# Substitutions in a minibinder against a Haloarculaceae phosphatase

The target is a protein-tyrosine phosphatase family protein from Haloarculaceae.

Target sequence: MALEHPVVCEQIGHRPLFIGSSRAAAEGTTEETFSDVVTVSSYALPLTTECIPLIDGAGVEYSQFKKAVEATREAYQRGGKVLVQCEVGMSRSAAIIATVLAVEEAKTFEEALEEVQRYRQRAAPRQPLRECAKQYLREEADSSDSLLG

Starting binder sequence: QFTYKEYLEYMKELAKVILKLLKHSGKVKVLIYRKGDKAVVRISNDNGEVKILEFDGSVHIIQNIVRDIIDFYELNADVEVKLN

The predicted pose of the binder on its target:
């Protein structure tokens, strides 16, 4: 069985937001030109602009997850094309993108993940990453209440 | 922590063992734990076969590699990580 990963690079609907595998962040593998490449796997790639490694399971730290979400939101709000990429394009990157969509579009995490799955069918964040996502969303909701002075 | 080449080398070694044990059984269990400065990977199947591998590196990096293999090949495998 070959160990080379396929190139995964899928646009999430009409948004300038893409989910990808490690091969999508190598030079010359896609037709896209990204303003930002947020790498959440274990090593930076040639196109990587920010590398925020996440543990894909037991031991993932919420602070690192939050950092990845916030970096992605900042890049997305700038309006250029943003790739969020991990090794396979299924767990870590999917969790980050679904969290960003949940906040930016006022969706539940589950609704946001379903939207990601429309374009990356195999998206399946591991449970510890889903827990981080829900914590992020709870904190965002609490912060909105506090700021509504 | 790991270079891309080191990551791929470990991935190839682990995938080879996991796929071999899956040929003899429809499911594998992967236990990852720390032993000193090394990460130990115990891979077992329902036929009673066990392989134990040791790697330089953290349990966290090895967990990522194992889960990447499982996702890439869509394997029937359970992963348990002992962090203590």
């Amino acid at each position: 069985m070959a160990l080379e990963h396929p190139v995964v690079c899928e646009q999430i609907g009409h948004r300038p937001l893409f989910i990808g595998s490690s091969r999508a962040a190598a030079e010359g593998t896609t037709e896209e030109t990204f303003s930002d490449v947020v790498t959440v796997s274990s090593y930076a790639l040639p196109l990587t602009t920010e590398c925020i490694p996440l543990i894909d399971g037991a031991g993932v730290e919420y602070s690192q997850f939050k950092k990845a979400v916030e970096a992605t939101r900042e890049a997305y709000q700038r309006g250029g094309k943003v790739l969020v990429q991990c090794e396979v394009g299924m767990s870590r990157s999917a969790a980050i993108i679904a969290t960003v969509l949940a906040v930016e579009e006022a969706k539940t995490f589950e609704e946001a993940l379903e939207e990601v799955q429309r374009y990356r069918q195999r998206a399946a964040p591991r449970q510890p990453l889903r827990e981080c996502a829900k914590q992020y969303l709870r904190e965002e909701a609490d912060s909105s209440d506090s700021l509504l002075g | 922590q790991f270079t891309y080449k080191e990551y791929l080398e470990y991935m190839k070694e682990l995938a080879k063992v996991i796929l071999k044990l899956l040929k003899h059984s429809g499911k594998v269990k992967v236990l990852i734990y720390r032993k000193g400065d090394k990460a130990v990977v115990r891979i077992s199947n329902d036929n009673g076969e066990v392989k134990i591998l040791e790697f330089d590196g953290s349990v966290h990096i090895i967990q990522n590699i194992v889960r990447d293999i499982i996702d890439f090949y869509e394997l029937n495998a359970d992963v348990e990580v002992k962090l203590n």

Every structure and binding outcome described here was computed, and none was measured.

## Design 1: R67Y

R67Y left the binder's predicted hold on the target tighter than in the starting design. In the binder's second helix, R67 had lain against target D56 and R126, hydrogen-bonding to the D56 backbone but bringing two positive charges together. Tyrosine gave up that bond and still met both residues, while binder Q63 gained a bond to the D56 backbone. Relief of charge repulsion may have helped. R67Y was carried forward.

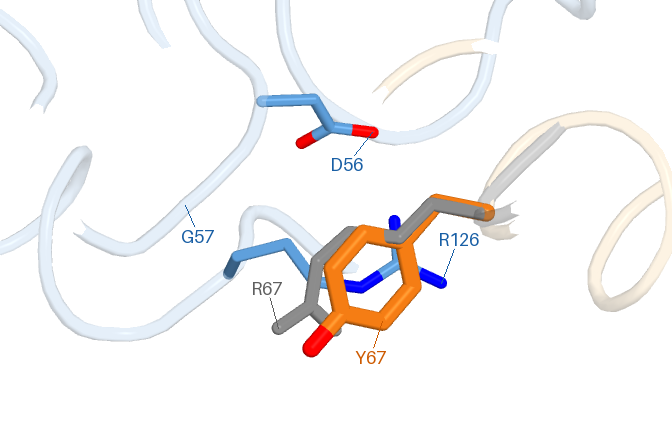
R67Y with target D56, G57 and R126, showing the old side chain in gray, the new one in orange and the target's residues in blue. Dashes in these pictures mark polar contacts in a single prediction; the text follows the consensus of the predictions, so the two can differ.

## Design 2: F2L+N64S

F2L+N64S, compared with the best design so far, produced looser predicted binding. Binder position 2, in a loop, only grazed the target with either side chain. In the second helix, N64 had hydrogen-bonded to the backbone of target L54 and D56, whereas the shorter serine reached only D56. Binder Q63 also lost its bond to D56. This thinner network was a plausible cause, although neither substitution was tested alone.

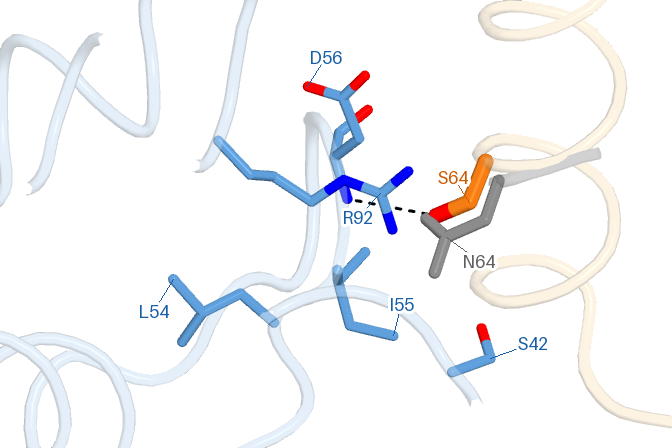
N64S with target S42, L54, I55, D56 and R92.

## Design 3: F72Y

For F72Y, the model expected binding to hold roughly steady. In the second helix, F72 had rested against target L3, H5 and P6. Tyrosine kept H5 and P6, lost L3 and added a hydrogen bond to the E4 backbone. Gain and loss apparently balanced, and phenylalanine was retained.

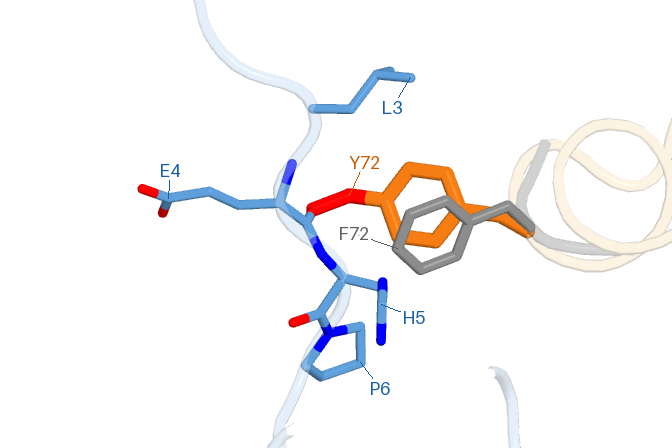
F72Y with target L3, E4, H5 and P6.

## Design 4: K12S

K12S left the predicted grip about as it was. The lysine, in the binder's first helix, had only brushed target M1, and serine made no lasting contact. So marginal an interaction probably contributed little. Lysine stayed.

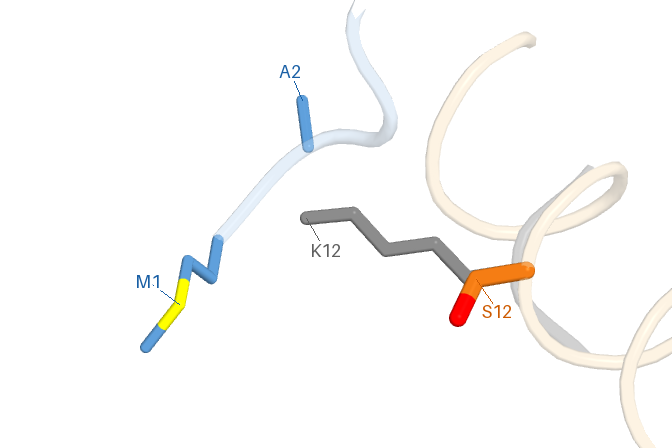
K12S with target M1 and A2.

## Design 5: H60E+Q63E

H60E+Q63E produced much looser predicted binding than the best design so far. In the second helix, E60 met target I55 as histidine had, but E63 lost the hydrogen bonds that glutamine had made to the backbone of target D56 and A58. Glutamine's amide can donate hydrogen bonds to backbone carbonyls, which a charged glutamate cannot. Extra negative charge near target D56 may also have hurt, but the two substitutions' effects could not be separated.

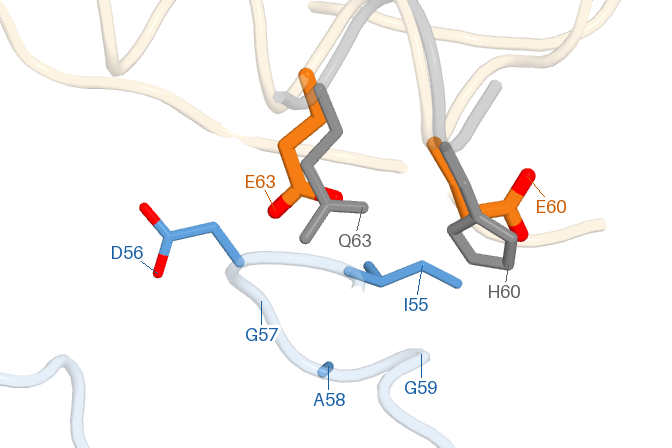
H60E+Q63E with target I55, D56, G57, A58 and G59.

## Design 6: F2W+E74M

For F2W+E74M, the model expected binding to fall. Tryptophan, like phenylalanine, only skimmed target S42 and Y43. In a binder loop, E74 had formed a salt bridge with target R122, and neutral methionine kept the contact without the charge pairing. The missing bridge was the likelier cause, though a contribution from W2 could not be excluded.

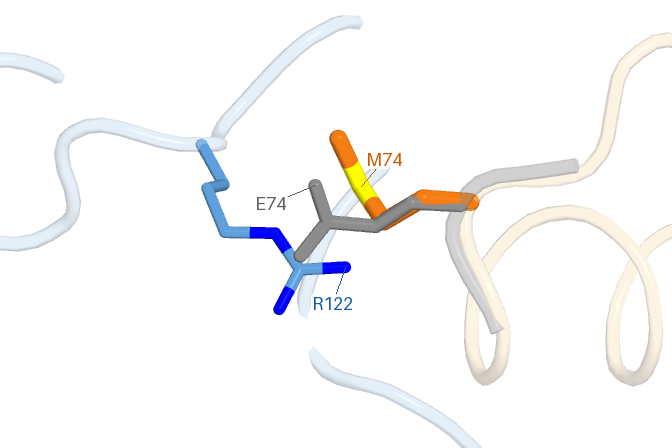
E74M with target R122.

## Design 7: H60M

H60M loosened the predicted hold on the target. Methionine kept histidine's contact with target I55 and also reached G59, but nearby binder Q63 lost its hydrogen bond to the D56 backbone. The added contact may have come at the expense of a neighbour's more useful one.

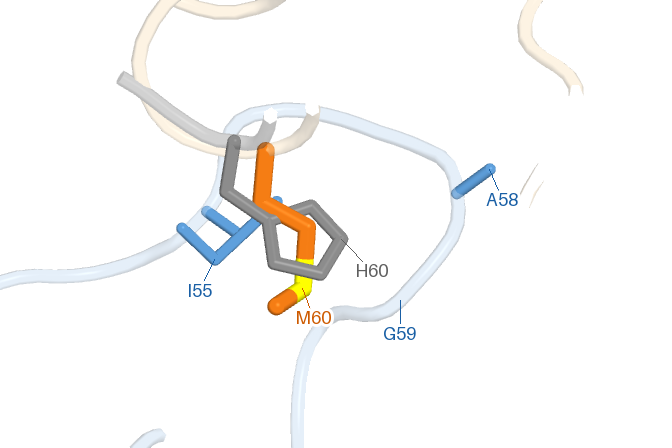
H60M with target I55, A58 and G59.

## Design 8: D71Y

D71Y produced far weaker predicted binding than the best design so far. From the second helix, D71 had touched target V88 and M90 and formed a salt bridge with R126. Tyrosine preserved the nonpolar contacts but lost the bridge, and binder Y67 lost contact with target D56. New hydrogen bonds from binder Y7 to target E87 and from Y67 to R126 did not compensate. The site appeared to favor a small acid, even with target D56 close by.

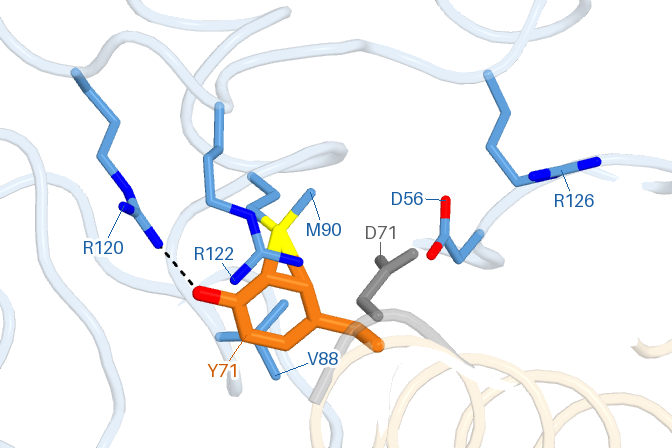
D71Y with target D56, V88, M90, R120, R122 and R126.

## Design 9: Y4M

For Y4M, the model expected binding to rise. Both side chains lay against target Y43 from the first helix, and with methionine present, binder Y7 regained a contact with target S42. A slimmer, flexible side chain may have let the helix settle better, although the contacts changed too little to establish this. Y4M joined R67Y in the best design so far.

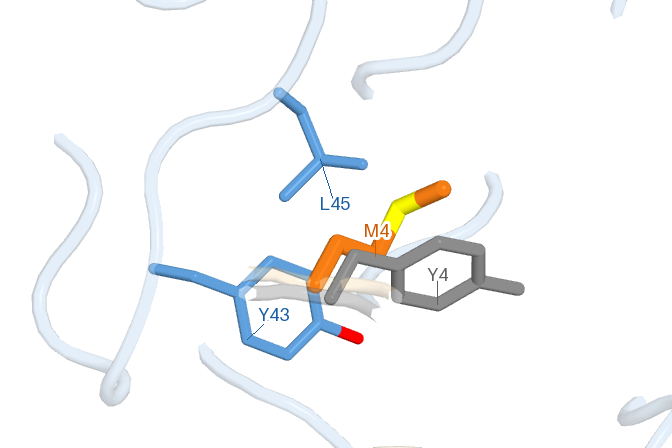
Y4M with target Y43 and L45.

## Design 10: Q63R

Q63R left the predicted grip much looser. Arginine kept glutamine's hydrogen bond to the backbone of target A58 but lost the one to D56, and binder Y67 also lost contact with D56. Although arginine is a good donor, its length probably made it a poor fit for this target loop.

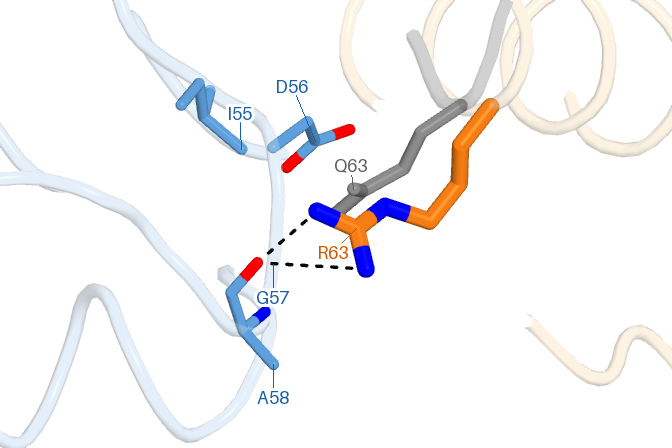
Q63R with target I55, D56, G57 and A58.

## Design 11: M11A

M11A produced predicted binding roughly equivalent to that of the best design so far. In the first helix, methionine had reached target L3, H5 and E87, while alanine met only L3. The lost contacts seemed to carry little weight, but with no gain, methionine was kept.

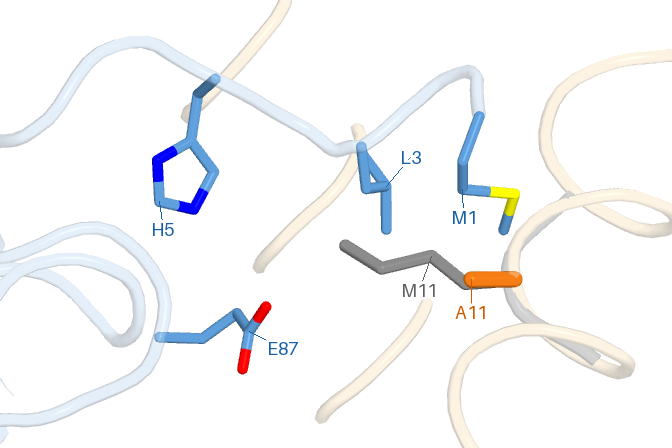
M11A with target M1, L3, H5 and E87.

## Design 12: M4A+Y67R

For M4A+Y67R, the model expected binding to stay about level. Alanine still touched target Y43. Arginine recovered its hydrogen bond to the backbone of target D56 and its like-charge approach to R126, while binder Q63 lost its bond to D56. Since tyrosine had earlier outperformed arginine, A4 may have offset a cost at position 67, but the contacts did not explain the tie. Neither substitution was kept.

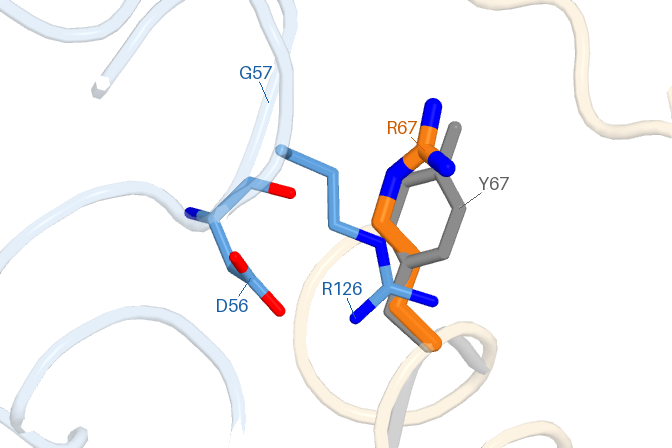
Y67R with target D56, G57 and R126.

## Design 13: K12S

K12S, now made alongside M4, left the predicted hold essentially unchanged. Lysine had grazed target L3, serine grazed M1 and L3, and binder A15 gained a contact with L3. Position 12 again appeared peripheral, and lysine remained.

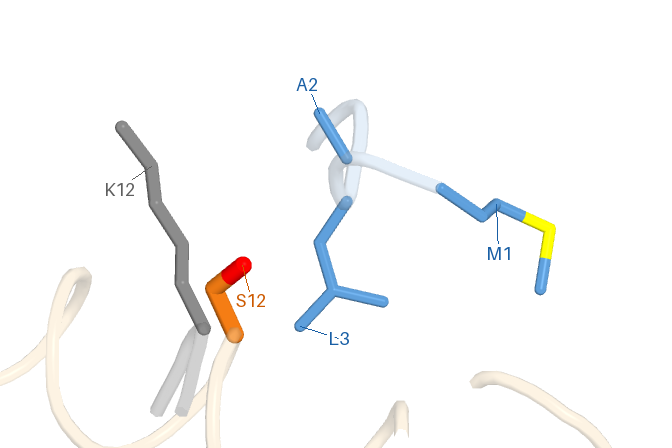
K12S with target M1, A2 and L3.

## Design 14: F72Y

F72Y, also repeated alongside M4, produced about the same predicted binding as the best design so far. Both rings rested against target H5 and P6, and this time tyrosine made no hydrogen bond to E4. The hydroxyl seemed to offer no dependable benefit, and it was not adopted.

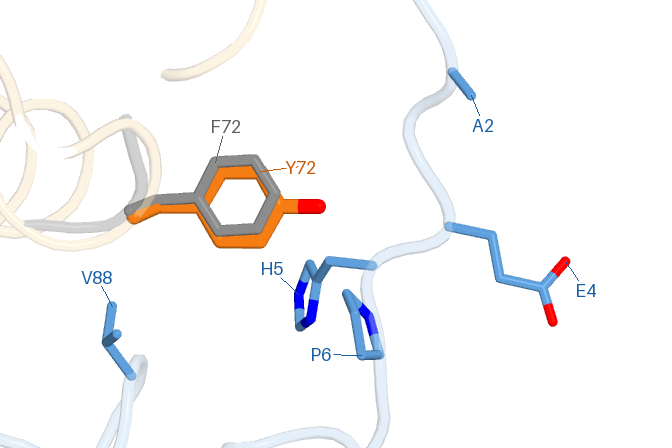
F72Y with target A2, E4, H5, P6 and V88.

## Design 15: F2I+G57A

For F2I+G57A, the model expected binding to strengthen. Isoleucine only skimmed target S42 and Y43, as phenylalanine had, and binder loop position 57 made no lasting target contact before or after. The contacts therefore did not explain the gain. Alanine might have stiffened the loop leading into the second helix, but neither substitution could be credited alone. Both were carried forward.

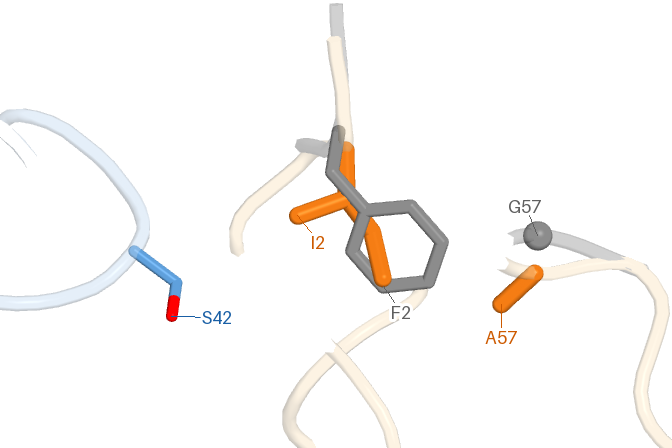
F2I+G57A with target S42.

## Design 16: Q63L+Y67E

Q63L+Y67E left the predicted hold looser than in the best design so far. Leucine touched target G57 but could not replace glutamine's hydrogen bonds to the backbone of D56 and A58. E67 kept tyrosine's contacts with target D56 and R126 and added a salt bridge and a backbone hydrogen bond to R126. Any benefit was probably outweighed by the loss of glutamine, or by placing an acid beside D56.

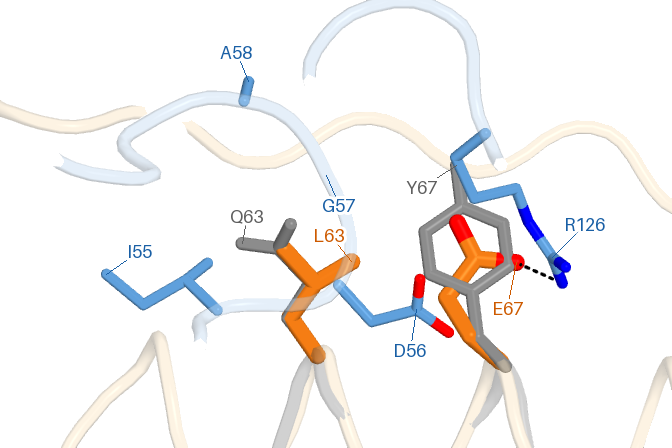
Q63L+Y67E with target I55, D56, G57, A58 and R126.

## Design 17: M4Y

M4Y produced weaker predicted binding than the best design so far, so methionine stayed. Tyrosine still met target Y43, while binder F72 lost contact with target L3. This reversal supported the earlier preference for methionine, although the contacts again gave no clear reason for it.

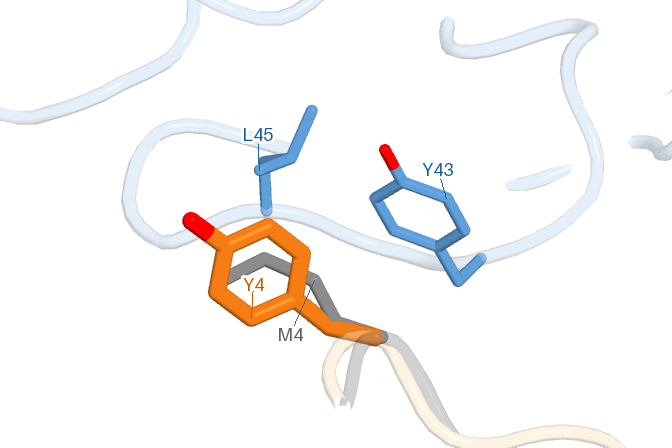
M4Y with target Y43 and L45.

## The final design

The best design overall was Design 15, carrying F2I+Y4M+G57A+R67Y. It was predicted to bind far better than the starting design, and its interface was modelled with confidence.

Final binder sequence: QITMKEYLEYMKELAKVILKLLKHSGKVKVLIYRKGDKAVVRISNDNGEVKILEFDASVHIIQNIVYDIIDFYELNADVEVKLN

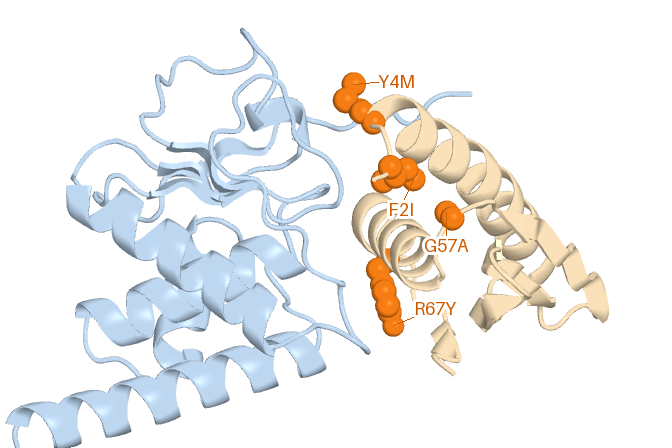
The final complex, with the target in pale blue, the binder in pale orange and the side chains that differ from the start as orange spheres.

## What the target wants from a binder

The predictions favored a second helix that supplied hydrogen bonds to the target's L54–A58 loop. Neutral amides at binder Q63 and N64 filled this role, with H60 against target I55. Every design that replaced one of these residues fared worse, though N64 was changed only as part of a pair.

Further along, the predictions favored acids facing the target's arginines: binder D71 with R126 and, less certainly, E74 with R122. Binder D68 paired with target R92 but was never varied. At binder position 67, beside target D56 and R126, neutral tyrosine was the best-supported choice.

Methionine was preferred to tyrosine at binder position 4, against target Y43, and I2 and A57 were favored as a pair. Binder position 72 accepted either phenylalanine or tyrosine near the target's N-terminus, while positions 11 and 12 tolerated smaller side chains. The main changes to avoid, by these predictions, were replacing Q63 with a charged or nonpolar residue and exchanging a salt-bridging acid for a bulkier neutral one.